# Reading a Helical Surface: A Nanobody against CFAP70

The target is cilia- and flagella-associated protein 70, isoform X3, from *Anabrus simplex*; the stretch used here may be one domain of it. Its binding site poses a mixed chemical problem. Most of it lies on helices, where greasy and aromatic side chains (L64, W74, L77, W88, F100) sit among charged ones: R65 and R86 are positive, E57 and E89 negative. Polar residues such as S61, S68, Q92 and Q96 fill the gaps. A binder must cover the greasy parts while giving each charge a suitable partner.

Target sequence: MILHMICILLGNCYLKYKQHKEAEKILYAISLVSPSTMTWCYLGIALYEQRKYLEAEMALSEALRLDSSCPIVWAYLALINLQHEREWEYEQCFQQAIDFNLSNCLRNRIIHIRDVRIILDSWHEEMP

The binder is a nanobody, which reaches its target through three loops, CDR1, CDR2 and CDR3. Residues are numbered straight along each chain as shown, not by an antibody scheme.

Starting nanobody: QVQLQESGGGLVQAGGSLRLSCTTSGLNFDAYTMSWFRQAPGEEREFVGAINWNNGSTDYADSVKGRFTISRDNAKNTFYLQMNSLKTEDTAVYYCAAVLAYLKPTVGNMDYWGQGTQVTVSS

Backbone model:
């Protein structure tokens, strides 16, 4: 129990200091032995930040199966679906994140990312 | 260890009604969209309808809109397909299925399937 909590805290610290490969290693190991919503969620975030979107979605889906009320899980699923241009799935995930009181900081980040993609898509379509 | 079991299939005359049930075990409903599909002989499995467990919103194939209704009973871990104004074209094996709530309810996305129950509509 104590070792498990220390490893989760270390994984979270690696995420905060953008050591995504190190976070992945420890969170994956913990998820095999003592899975929880938070370990799957942090693993999914680490994978997302490394642009490993398929693996990130798998980890976040495991977190979702354990606890469907975590807004951070829904938020990162929204980001992954936006990356894959799955608009309907993005809207479902984003609305669920909002319904579970996603922080304004992360909400505004997601909106910004979507707005930038709309602008870039518009620019590409207008290129002769 | 997730299991889905359909029941309520059978023979019914055109214009009649039938209610299918899907009983589930080992499933956290809050994470899922629950769905009905059907497959006529020699045809591909096709979407009939779905219910998002959290908000209760439903979606139906155009061929069944206004005739079929999906509902749920949280206390019994069961959801239903009420089929009214049945046509011979509705003859098929009906399957219940489950997919994570953010995914479209398509055949390729389903995590779990039931065994199927036969519905036969005679003229």
């Amino acid at each position: 129990m104590i070792l498990h909590m220390i490893c989760i805290l270390l994984g979270n610290c690696y995420l905060k200091y953008k050591q995504h490969k190190e976070a992945e290693k420890i969170l994956y190991a913990i998820s095999l032995v003592s899975p929880s919503t938070m370990t799957w969620c942090y693993l999914g975030i680490a994978l997302y930040e490394q642009r490993k979107y398929l693996e990130a979605e798998m980890a976040l889906s495991e977190a979702l199966r354990l606890d469907s009320s975590c807004p951070i899980v829904w938020a990162y699923l929204a980001l992954i679906n936006l990356q894959h241009e799955r608009e309907w799935e993005y809207e479902q995930c984003f609305q669920q994140a909002i319904d579970f009181n996603l922080s304004n900081c992360l909400r505004n980040r997601i909106i910004h990312i979507r707005d930038v993609r709309i602008i870039l898509d518009s620019w590409h379509e207008e290129m002769p | 260890q997730v299991q889905l079991q359909e029941s309520g299939g059978g023979l019914v005359q055109a214009g009649g009604s039938l209610r299918l049930s899907c009983t589930t075990s080992g499933l956290n409903f809050d994470a899922y969209t629950m769905s009905w599909f059907r497959q006529a002989p020699g045809e591909e499995r096709e979407f009939v309808g779905a219910i998002n467990w959290n908000n209760g919103s439903t979606d139906y194939a155009d061929s069944v809109k206004g005739r079929f209704t999906i509902s749920r009973d949280n206390a019994k871990n069961t959801f239903y397909l009420q089929m009214n104004s049945l046509k011979t074209e509705d003859t098929a094996v009906y399957y219940c299925a489950a997919v994570l709530a953010y995914l479209k309810p398509t055949v390729g996305n389903m995590d779990y399937w039931g065994q199927g129950t036969q519905v036969t509509v005679s003229s």

Every structure and every outcome below is a computer model's opinion of the interface, not a laboratory measurement.

In the starting model, CDR3 does most of the work. Binder Y102 hydrogen-bonds to target E57 and nestles among L64, W74, L77, N81, E89 and C93. Nearby, L100 covers S61 and R65, K104 lies against W88, and D111 forms a salt bridge with R65. CDR1 adds N28, A31 and Y32, which meet R65 and L64. This is the first working design, and each mutant is compared with the working design of its moment.

## The W88 contact and the CDR2 edge

What happens if the positive charge facing W88 changes its shape, through K104->R in CDR3? The mutant is expected to bind about as well as the working design, which stays as it is. K104 rests against target W88, and R104 does the same. The model also drops the hydrogen bond from binder N28 to the backbone of R65, with no clear penalty. Lysine and arginine are both long and positively charged, which probably explains why they are interchangeable here.

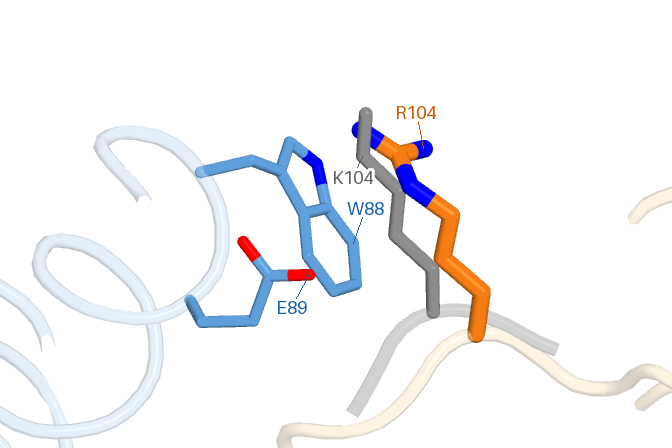
K104->R in close-up, with the old side chain in gray, the new one in orange, and target residues W88 and E89 in blue. Throughout, dashed lines are the polar contacts of just the one model drawn; the description keeps to bonds found in a majority of the models.

Can CDR2 contribute more if its N54 becomes an aromatic residue, N54->H? No real change is expected, and the edit is not kept. N54 only grazes target Q96, whereas H54 rests against F100. The new contact pairs two aromatic rings, but it may be too small a gain to matter.

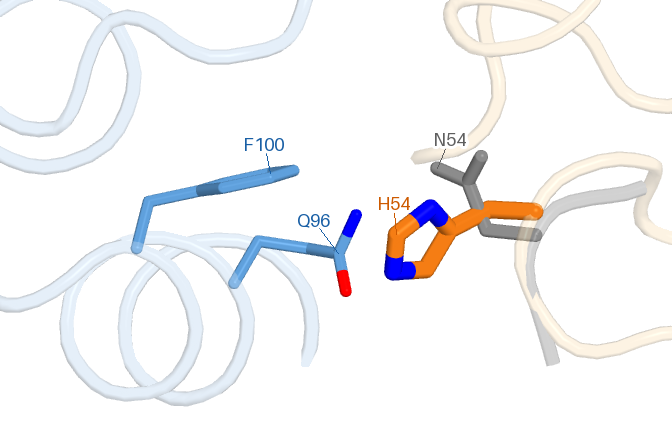
N54->H in close-up, with target residues Q96 and F100.

## CDR1 over R65

How much depends on the polar side chain of N28 in CDR1? The edit N28->L tests it, and it is expected to hurt badly, so the working design stands. The N28 side chain hydrogen-bonds to the backbone of target R65. With L28 the model settles on no arrangement it trusts, so no new contacts can be read. Leucine's side chain cannot form a hydrogen bond, and that loss is the likely problem.

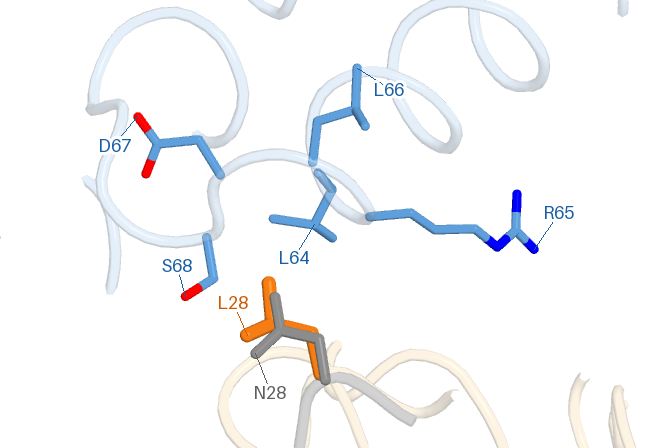
N28->L in close-up, with target residues L64, R65, L66, D67 and S68.

Could a lysine replace the neighboring tyrosine, Y32->K? This mutant is expected to be a weaker binder, and Y32 stays. The tyrosine hydrogen-bonds to target R65; for K32 the model offers no reliable placement. Lysine would bring a positive charge towards a positive arginine, so repulsion is a reasonable suspect.

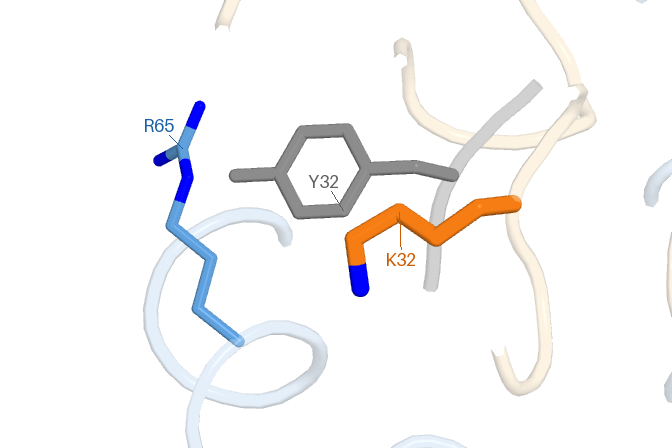
Y32->K in close-up, with target residue R65.

## Along CDR3, from L100 to D111

Does L100 need to be greasy? Swapping it for a polar residue, L100->N, is expected to hurt, and the working design is unchanged. L100 lies over target S61 and R65, while the pose of the N100 mutant is too uncertain to interpret. Asparagine is more polar than leucine, and probably makes a poorer cover for this patch.

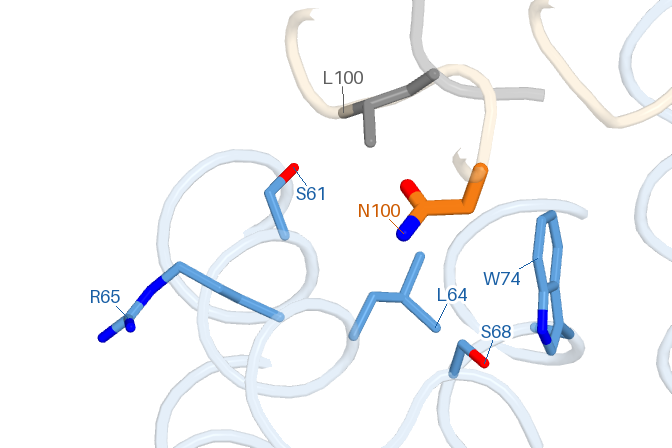
L100->N in close-up, with target residues S61, L64, R65, S68 and W74.

What about a larger, aromatic side chain a little further along, L103->F? It is expected to make a weaker binder, and it is set aside. L103 makes only slight contact with target W88 and E89, so there is little to lose, and the model gives no dependable pose for F103. The contacts do not explain this result, though phenylalanine's extra bulk may fit poorly.

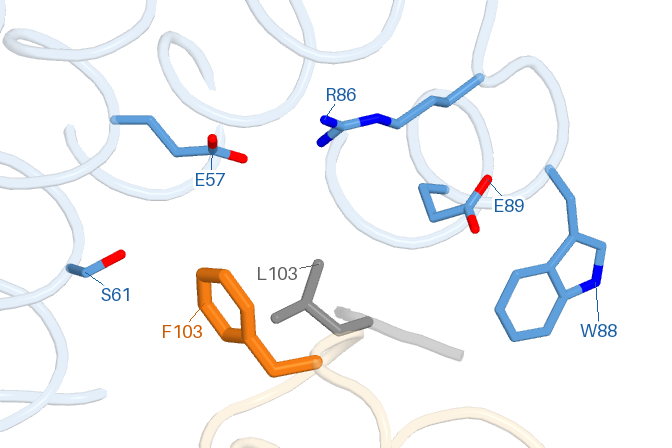
L103->F in close-up, with target residues E57, S61, R86, W88 and E89.

Is the negative charge at the far end of the loop needed, or will a greasy residue do, as in D111->V? The edit is expected to hurt, so D111 remains. D111 forms a salt bridge with target R65. Valine has no charge to offer in return, which likely accounts for the drop, although the mutant's own pose is not trustworthy enough to show what replaces the bridge.

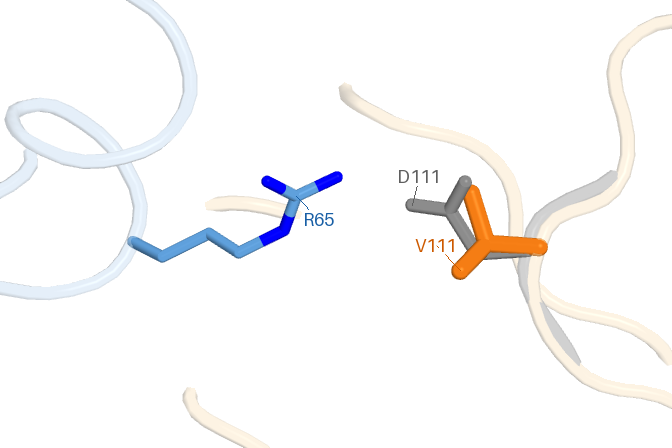
D111->V in close-up, with the mutant laid onto the earlier design's pose, and target residue R65.

## Between E57 and W88

What if two neighboring CDR3 positions both carry arginine while a CDR1 residue is trimmed, F29->L/L103->R/K104->R? Together these edits are expected to help, and all three are carried into the new working design. Where L103 only grazed W88 and E89, R103 forms a salt bridge with target E57. R104 keeps the contact with W88, and residue 29 has no steady target contact before or after. The new pairing of opposite charges is a plausible source of the gain. K104->R made no clear difference alone, but F29->L and L103->R are not tested separately, so the credit remains shared.

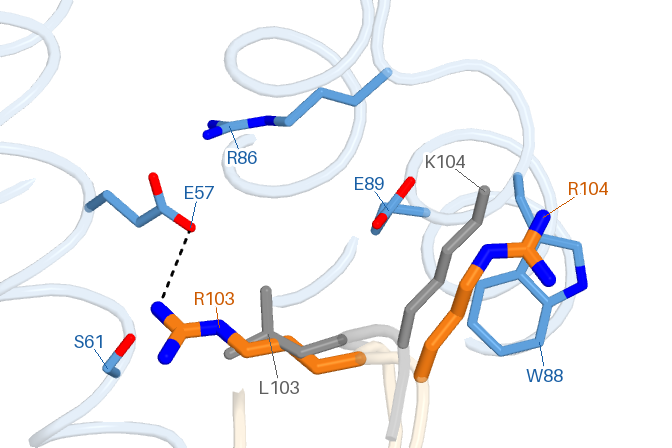
L103->R/K104->R in close-up, with target residues E57, S61, R86, W88 and E89.

Can this part of the interface tolerate smaller or greasier side chains at three positions at once, Y32->L/L100->A/R103->I? The mutant is expected to be a far weaker binder, and the working design stays. In that design Y32 hydrogen-bonds to and lies against target R65, L100 covers S61, L64 and R65, and R103 pairs with E57. None of the replacements has a pose worth reading. The edits remove polar groups, a charge and some greasy bulk, so a loss is unsurprising, but the shares cannot be separated.

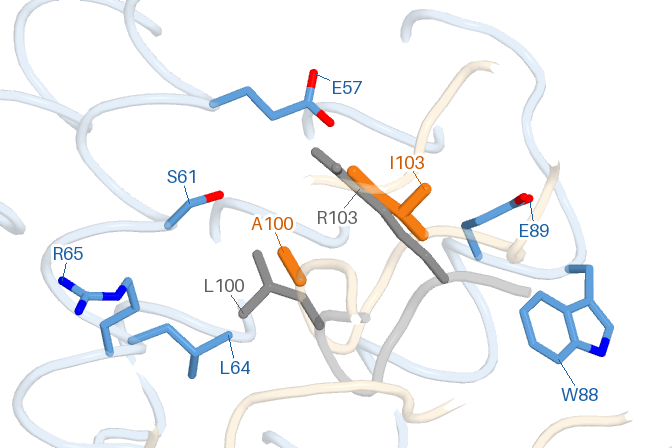
L100->A/R103->I in close-up, with target residues E57, S61, L64, R65, W88 and E89.

Could an arginine in CDR2 make up for losing two in CDR3, N55->R/R103->M/R104->Y? It is expected to hurt overall, and none of these edits is kept. R55 does find partners, hydrogen-bonding to target Q92 and resting on Q96, where N55 had no steady contact. Y104 still covers W88. But M103 merely brushes E89, and the salt bridge to E57 is gone, as are N28's bond to the R65 backbone and Y32's packing on R65. The lost charge pair may outweigh the gains, though the combination leaves each edit's share unknown.

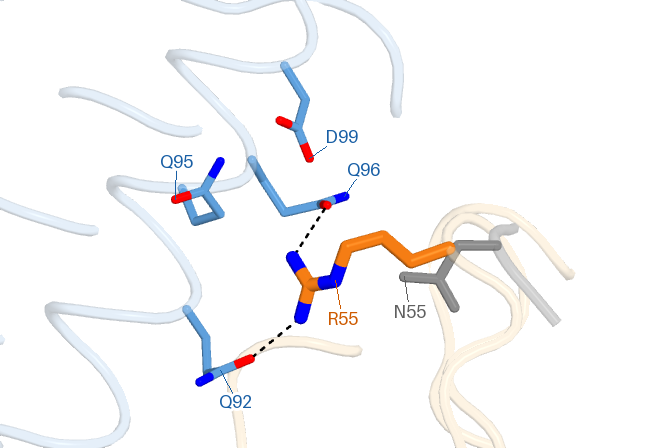
N55->R in close-up, with target residues Q92, Q95, Q96 and D99.

## Around L64 and Q96

Would slightly more greasy bulk in CDR1, A31->V, cover target L64 better? The mutant is expected to be a weaker binder, so A31 stays. V31 still touches L64 and adds S68, yet Y32 loses its packing on R65 and L100 its packing on S61. The larger side chain may crowd its neighbors out of good positions.

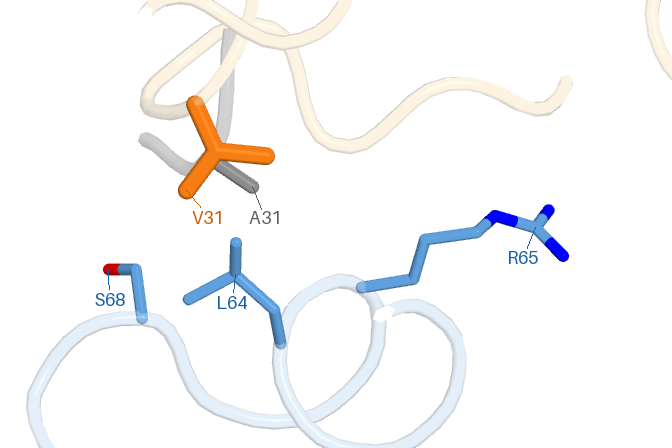
A31->V in close-up, with target residues L64, R65 and S68.

What can a long, charged side chain do at A101 in CDR3, a position with no steady target contact? The edit A101->R is expected to help, and it joins the working design. R101 lies against target W74 and Q96 and hydrogen-bonds to Q96. Its length and polarity probably let it use a surface that alanine misses. One contact looks less welcome: R103 now sits close to target R86, which has the same charge. Because this is a single edit, the predicted gain belongs to it alone.

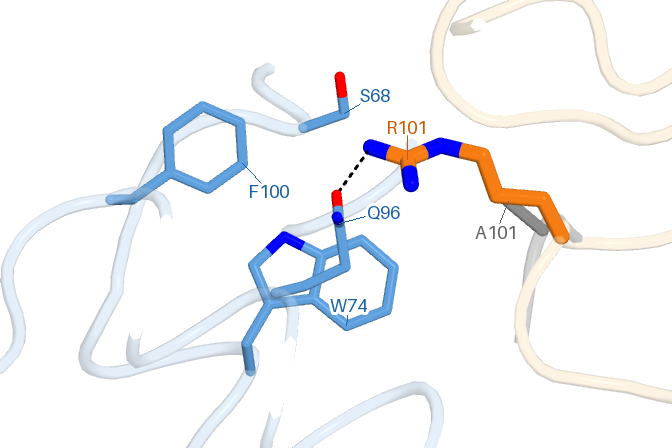
A101->R in close-up, with target residues S68, W74, Q96 and F100.

## Back to W88, R65 and S68

Do the charges at three positions matter when all are replaced, D30->S/R104->H/D111->Y? The mutant is expected to bind far more weakly, and the working design holds. Before the edits, D30 in CDR1 only skims target S68, R104 rests on W88, and D111 bridges to R65. Afterwards no confident arrangement emerges. Losing the negative charge opposite R65 is a likely contributor, since D111->V also hurt, but the other two edits may add to the damage.

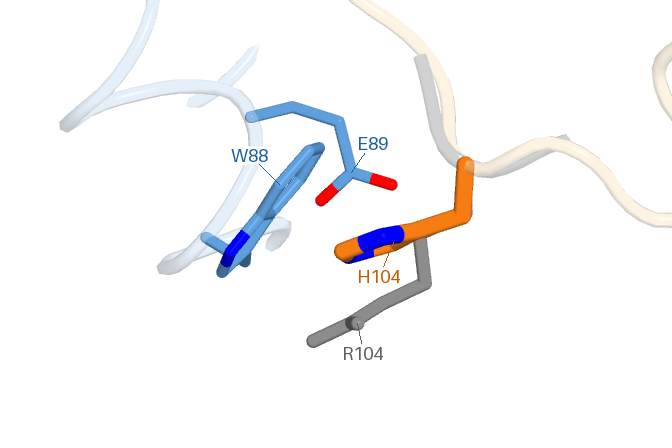
R104->H in close-up, with the mutant laid onto the earlier design's pose, and target residues W88 and E89.

Is greasy contact with W88 enough by itself, as R104->L would supply? This edit is expected to hurt, and R104 remains. L104 still lies against target W88, and Y102 even gains contact with N81, so the listed contacts do not account for the loss. The missing positive charge is one possible reason.

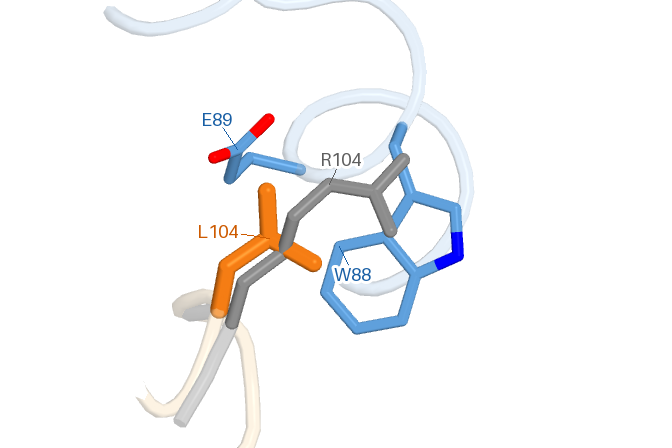
R104->L in close-up, with target residues W88 and E89.

Can CDR1 get a firmer hold on S68 through D30->T? The mutant is expected to perform about the same, and the working design is left alone. T30 hydrogen-bonds to target S68, which D30 barely reached. At the same time R103 loses its salt bridge with E57, along with its uneasy closeness to R86. These changes may roughly cancel.

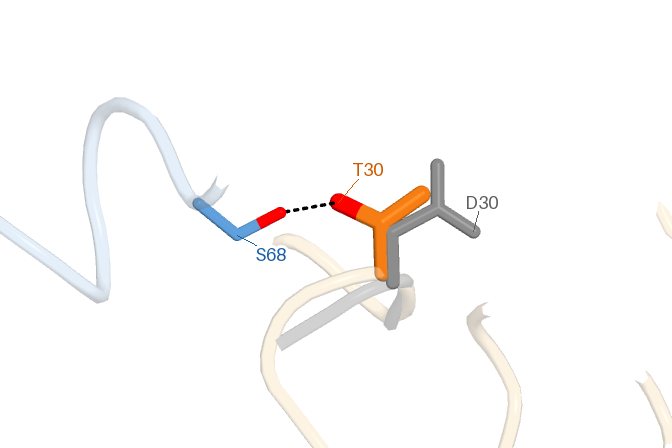
D30->T in close-up, with target residue S68.

## The whole interface

The best design overall is the starting nanobody with F29->L/A101->R/L103->R/K104->R. It is expected to be a much stronger binder than the start, and the model is moderately confident in its interface.

Final nanobody: QVQLQESGGGLVQAGGSLRLSCTTSGLNLDAYTMSWFRQAPGEEREFVGAINWNNGSTDYADSVKGRFTISRDNAKNTFYLQMNSLKTEDTAVYYCAAVLRYRRPTVGNMDYWGQGTQVTVSS

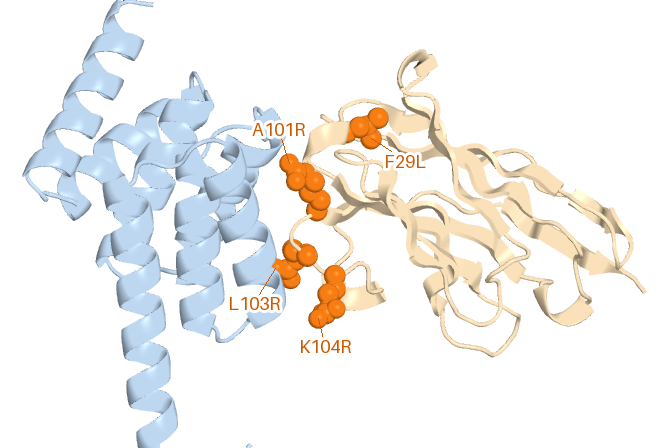
The whole final complex, with the target in pale blue, the binder in pale orange, and the side chains that differ from the start shown as orange spheres.

## What this target wants from a binder

The predictions favor a CDR3 that mixes greasy cover with well-placed charge. Position 100 suits leucine over S61, L64 and R65; asparagine is expected to hurt there, and alanine appears only in a losing combination. Y102, never edited, stays at the center, bonded to E57 and surrounded by greasy and aromatic residues. Position 111 favors a negative charge facing R65.

Position 101 rewards arginine, which reaches W74 and Q96. At 103, arginine can pair with E57, but its benefit was seen only alongside other edits, and the bridge vanished in one mutant without a clear loss. At 104, lysine and arginine look equivalent against W88, while leucine is expected to be weaker despite keeping that contact.

In CDR1, the predictions favor keeping N28's polar side chain by the R65 backbone, Y32 beside R65 itself, and a small residue at 31. Position 30 tolerates threonine. CDR2 looks secondary: new contacts there brought no clear predicted gain, though arginine at 55 was never tried alone. The main things to avoid are positive charge at position 32, beside R65, loss of the negative charge at 111, and extra bulk where the loops already fit closely.